The starting design is a 117-residue nanobody against bacterial 50S ribosomal protein L17. It lies across a helical stretch of the target, touching it with all three CDR loops and part of its framework. Nothing here is measured: the structures and the effects on binding are a model's predictions, best taken as plausible guesses.

Target sequence: MRHRVSGYKLGRKTGSRKALYRILLNECIKRGKIRTTMSKAKAVQPKLEKLITLGRKGSVNDKRKAYSIVNNTEITNELFNVVSKRFETRDSGFTRITKLGYRKGDSSHMVELSIIDDITTESTENENEDE

Starting nanobody: EVQLVESGGGLVQPGGSLTLSCAASGFTVSDYLMAWYRQAPGKKRELVAFIDGDDETMYMDSVKGRFTISRDNAKNSVYLQMNSLRAEDTAVYYCAAYTDDYPGPSWGQGTLVTVSS

Numbering is sequential along each chain, with no antibody scheme applied. Binder Leu33, Phe50, Met58 and Tyr98 cover a hydrophobic helix face made of target Ala19, Leu20, Ile23 and Leu24. Nearby, acidic residues of CDR2 pair with target Lys40. In the framework, binder Lys44 and Asp61 form salt bridges with target Glu74 and Arg31, respectively. Each mutant is built from, and compared with, the best design so far, called the parent.

## Mutant 1: E56D

Binder Glu56, in CDR2, hydrogen-bonds to target Thr36 and lies against target Lys40, forming a salt bridge. Shortening it to aspartate is predicted to stabilize the complex.

Asp56 gives up Thr36, keeps Lys40 and adds a salt bridge to target Arg103. The new pairing presumably outweighs both the lost hydrogen bond and the nearby negative charge of target Asp106. E56D is carried forward.

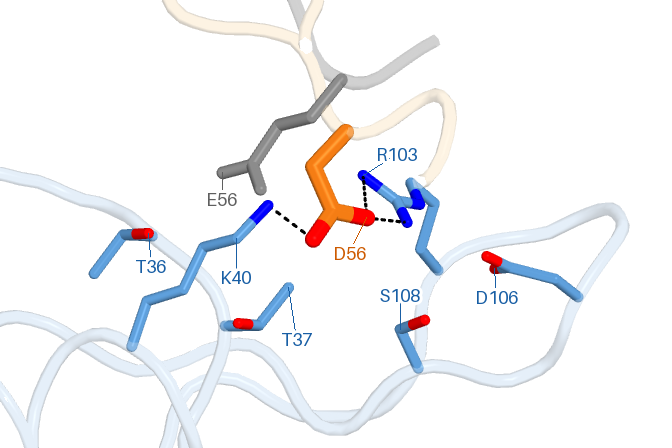
E56D near target Thr36, Lys40, Arg103 and Asp106, with the old side chain gray, the new one orange and target residues blue. These views use one predicted model apiece and draw its polar contacts as dashes; the text counts only contacts that most of the models share.

## Mutant 2: D54W

Binder Asp54, also in CDR2, forms a salt bridge with target Lys40. With tryptophan in its place, predicted binding is sharply reduced.

The model finds no reliable placement for this mutant, so its contacts are unknown. A bulky neutral ring is probably a poor substitute for an acid beside lysine.

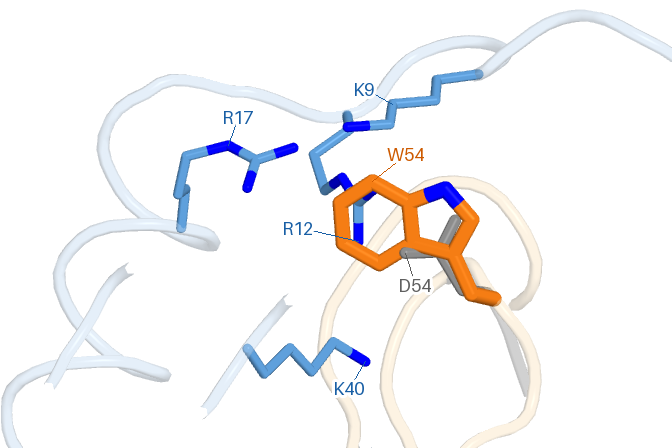
D54W laid onto the parent's pose, with target Lys9, Arg12, Arg17 and Lys40.

## Mutant 3: L33W

In CDR1, binder Leu33 rests on target Leu20 and Ile23, while its backbone hydrogen-bonds to target Ser16. Enlarging it to tryptophan brings a large predicted loss.

The binding arrangement becomes uncertain. The indole is hydrophobic, but it may be too big for the space against the helix.

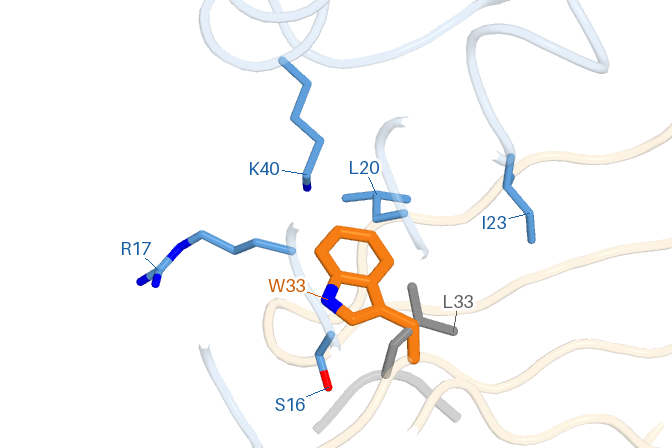
L33W with target Ser16, Leu20 and Ile23.

## Mutant 4: Y98T

Threonine replaces binder Tyr98, the CDR3 residue that covers target Ala19 and Ile23. The modelled interaction gets much weaker.

No dependable structure of the complex emerges. A short, branched, polar side chain likely cannot cover the nonpolar surface that the ring reaches.

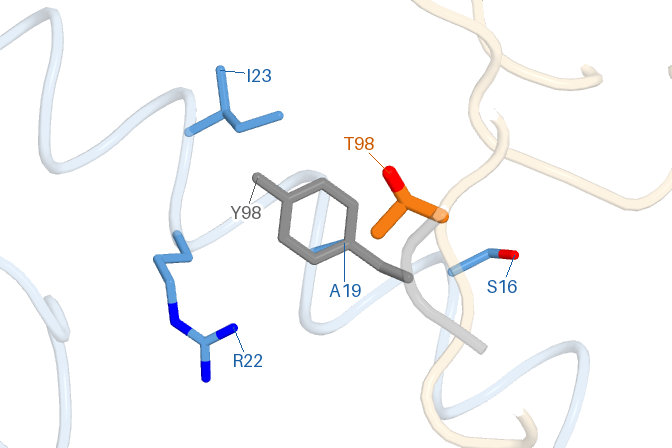
Y98T beside target Ala19, Arg22 and Ile23.

## Mutant 5: Y98F

This mutation removes only the hydroxyl from binder Tyr98, whose side chain sits on target Ala19 and Ile23. Predicted binding is essentially unchanged.

Phe98 touches the same residues, and the backbone of binder Pro103 gains a hydrogen bond to target Asn71. The ring appears to do the work here, with little help from the hydroxyl. The parent keeps Tyr98.

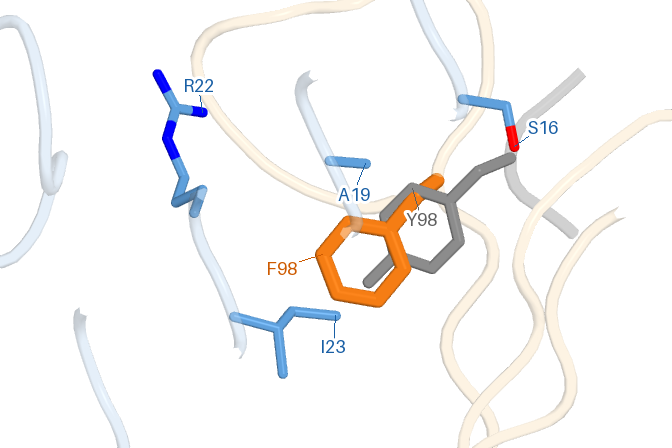
Y98F with target Ser16, Ala19, Arg22 and Ile23.

## Mutant 6: D56K

Binder Asp56 pairs with target Lys40 and Arg103, close to target Asp106. Reversing its charge with lysine is predicted to destabilize the complex severely.

The model cannot settle on a binding mode. Lysine could in principle pair with Asp106, but repulsion from Lys40 and Arg103 probably dominates.

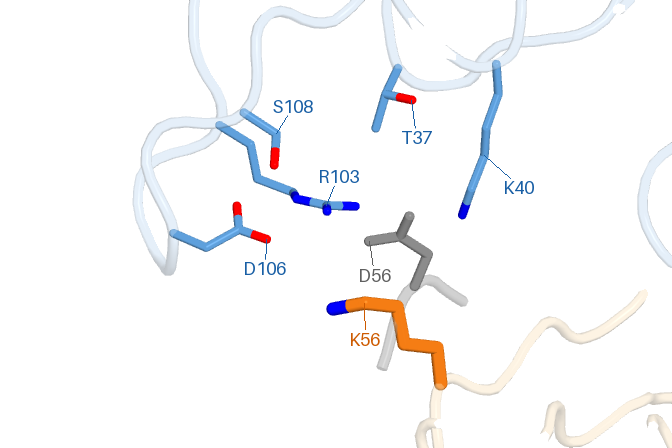
D56K among target Lys40, Arg103 and Asp106.

## Mutant 7: F50Y

Binder Phe50, in CDR2, nestles against target Leu20, Ile23 and Leu24. Adding a hydroxyl to make tyrosine leaves the modelled interaction about as strong as before.

Tyr50 retains Leu20 and Ile23 but loses Leu24, while the backbone of binder Tyr98 picks up a hydrogen bond to target Ser16. In this parent, the changes may offset each other. Phe50 stays.

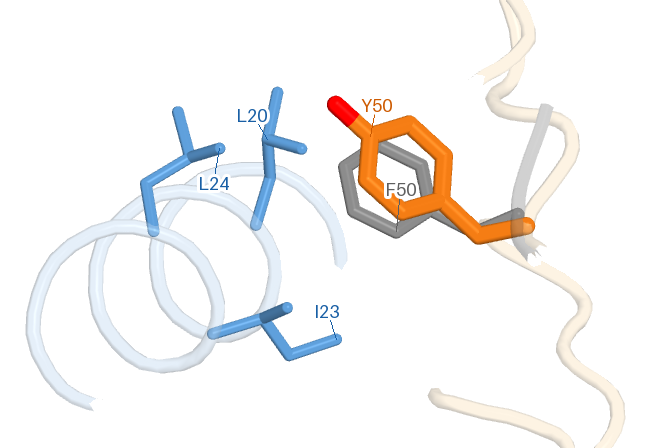
F50Y against target Leu20, Ile23 and Leu24.

## Mutant 8: L33A

Binder Leu33, whose side chain meets target Leu20 and Ile23, is trimmed to alanine. The result is a large predicted loss.

The mutant's placement is too uncertain to read contacts from, but a methyl group would likely leave a gap against the helix. Taken with L33W, this suggests that the site needs a medium-sized hydrophobic residue.

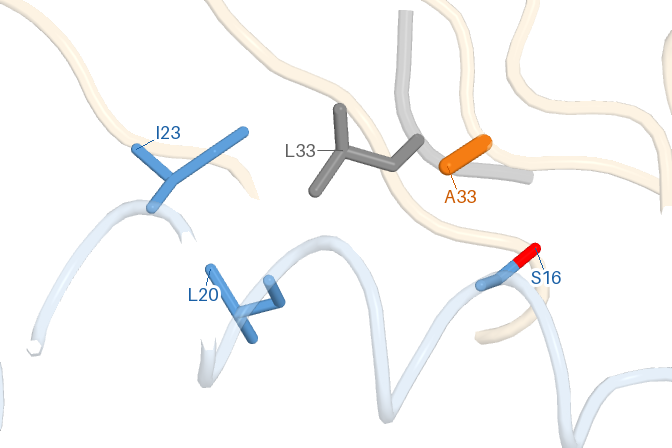
L33A near target Ser16, Leu20 and Ile23.

## Mutant 9: Y98A

Alanine at binder position 98 removes the whole tyrosine ring from target Ala19 and Ile23. Predicted binding is reduced.

Again the model offers no trustworthy arrangement. Lost ring packing is the likely cause, although that does not explain why alanine costs less than threonine.

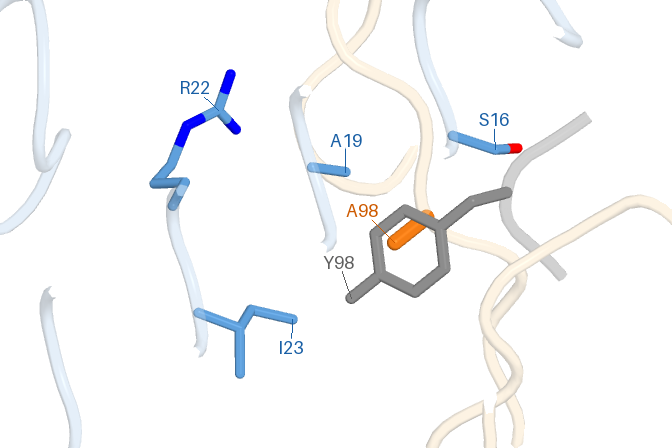
Y98A with target Ala19, Arg22 and Ile23.

## Mutant 10: M58W

In the parent, binder Met58 of CDR2 leans on target Leu24. Exchanging it for tryptophan gives a large predicted gain.

Trp58 lies instead against target Ile34 and hydrogen-bonds to the backbone of target Arg35, both in a strand. The indole seems well suited to this spot, offering a broad nonpolar face to the isoleucine and an NH donor to the backbone. The parent is now E56D+M58W.

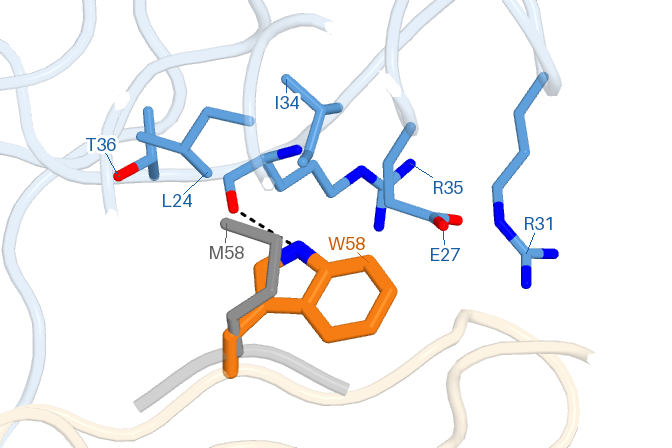
M58W with target Leu24, Glu27, Ile34 and Arg35.

## Mutant 11: Y98L

Leucine, hydrophobic but not aromatic, takes the place of binder Tyr98 over target Ala19 and Ile23. The modelled interaction gets weaker.

Leu98 only grazes those residues. The nanobody also shifts, and its Leu33 loses contact with target Ile23. Since phenylalanine alone has matched tyrosine, the position probably depends on the reach and flat shape of a ring.

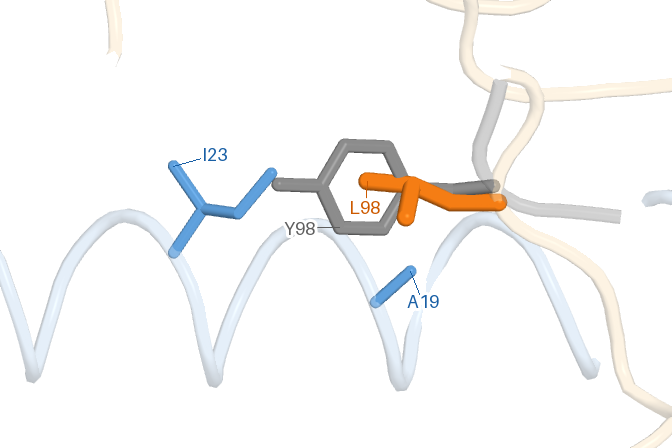
Y98L beside target Ala19 and Ile23.

## Mutant 12: D56E

Binder Asp56, salt-bridged to target Lys40 and Arg103, reverts to the original glutamate, now with Trp58 present. This is predicted to destabilize the complex.

Glu56 holds Lys40 but loses Arg103, mirroring mutant 1. The charge is the same, so the shorter side chain apparently positions its carboxylate better. Asp56 remains.

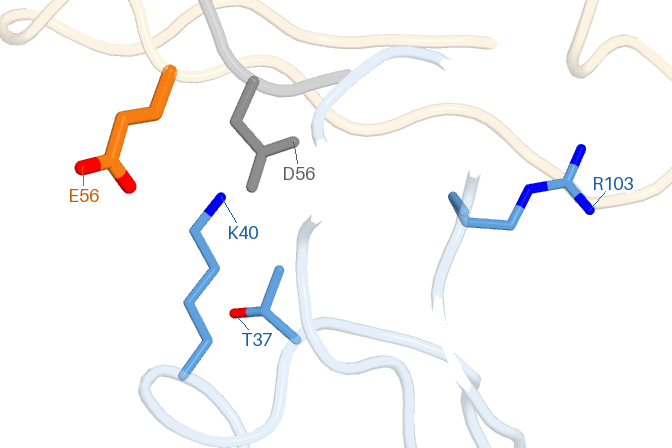
D56E near target Thr37, Lys40 and Arg103.

## Mutant 13: F50Y

Binder Phe50, still against target Leu20, Ile23 and Leu24, becomes tyrosine in the parent that carries Trp58. Predicted binding is greatly reduced.

Tyr50 touches the same residues, so the contacts do not explain the loss. This mutant differs from mutant 7 only by M58W, which suggests that the hydroxyl is harder to accommodate alongside tryptophan. A mutation that is neutral in one parent can be costly in another. Phe50 is retained.

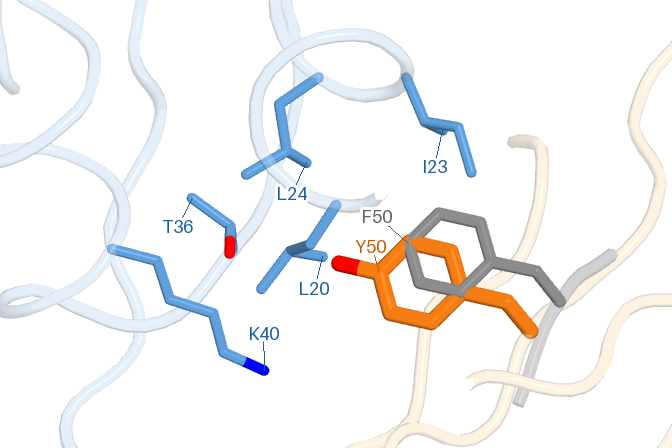
F50Y with target Leu20, Ile23, Leu24, Thr36 and Lys40.

## Mutant 14: Y102Q

Binder Tyr102, in CDR3, only brushes target Arg22. Changing it to glutamine produces no clear predicted gain or loss.

Gln102 makes no consistent contact with the target. Unlike the ring at position 98, this one seems to contribute little. The parent keeps Tyr102.

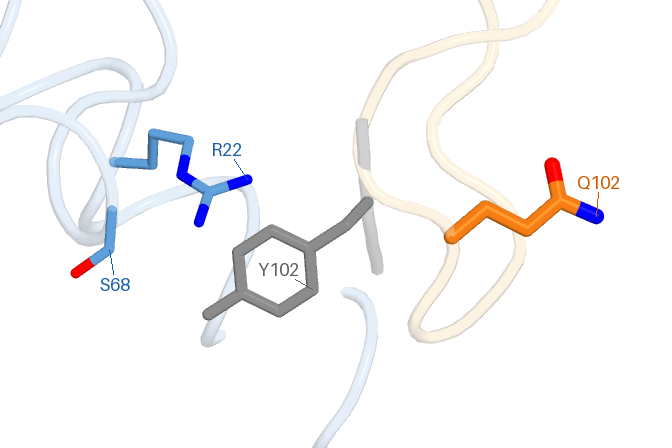
Y102Q with target Arg22 and Ser68.

## Mutant 15: T99H

Binder Thr99, in CDR3, has no lasting contact with the target. With histidine there, predicted binding is improved.

His99 itself just skims target Gly15. Its neighbor, binder Asp100, now settles against target Gly15 and Ser16 and forms a backbone-to-backbone hydrogen bond with Gly15. Histidine probably acts indirectly, favoring a CDR3 shape that fits the loop leading into the target helix. T99H is carried forward.

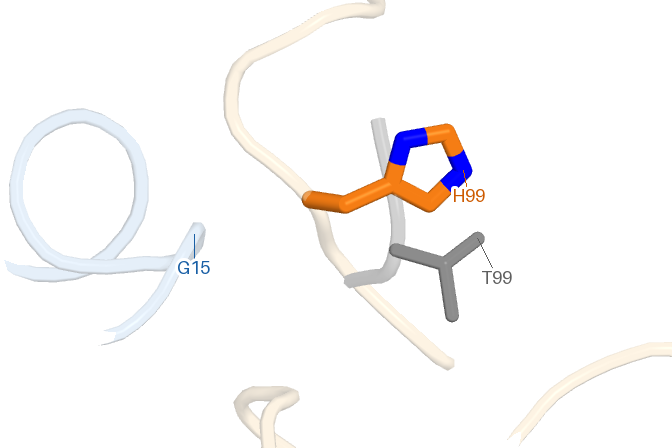
T99H near target Gly15.

## The resulting design

The best design overall is E56D+M58W+T99H. It shows a large predicted gain over the start, and its interface is modelled with confidence.

Final nanobody: EVQLVESGGGLVQPGGSLTLSCAASGFTVSDYLMAWYRQAPGKKRELVAFIDGDDDTWYMDSVKGRFTISRDNAKNSVYLQMNSLRAEDTAVYYCAAYHDDYPGPSWGQGTLVTVSS

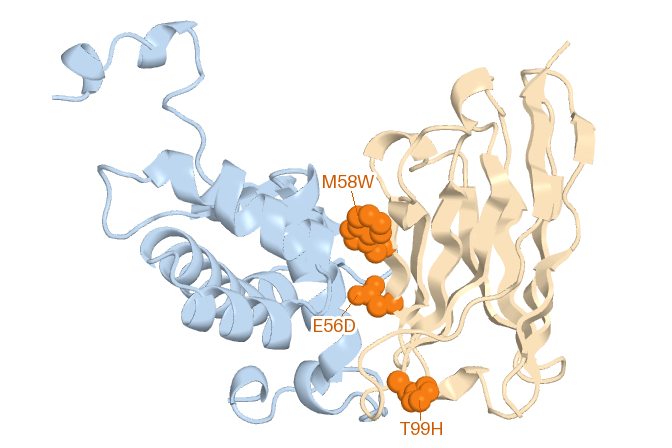
The whole final complex, with the target pale blue, the binder pale orange and the side chains of E56D+M58W+T99H as orange spheres.

## What this target wants from a binder

The predictions favor closely fitted hydrophobic side chains over target Ala19, Leu20, Ile23 and Leu24. On the binder, that means leucine at 33, phenylalanine at 50, and tyrosine or phenylalanine at 98. Tryptophan at 58, the largest predicted gain, adds packing and a hydrogen bond at the target strand bearing Ile34 and Arg35.

The target's basic patch, Lys40 and Arg103, is best met by an acidic CDR2, with aspartate preferred over glutamate at binder position 56. In CDR3, histidine at 99 appears to help binder Asp100 reach the start of the target helix, where it hydrogen-bonds to the backbone of Arg17, Lys18 and Ala19. An acid suits the exposed NH groups at such a helix end. Framework contacts with target Glu27, Lys30, Arg31 and Glu74 complete the interface, though their contribution is untested.

On the binder, the predictions argue against a much larger or smaller residue at 33, a nonaromatic residue at 98, tryptophan in place of Asp54, a positive charge at 56, and tyrosine at 50 once Trp58 is present.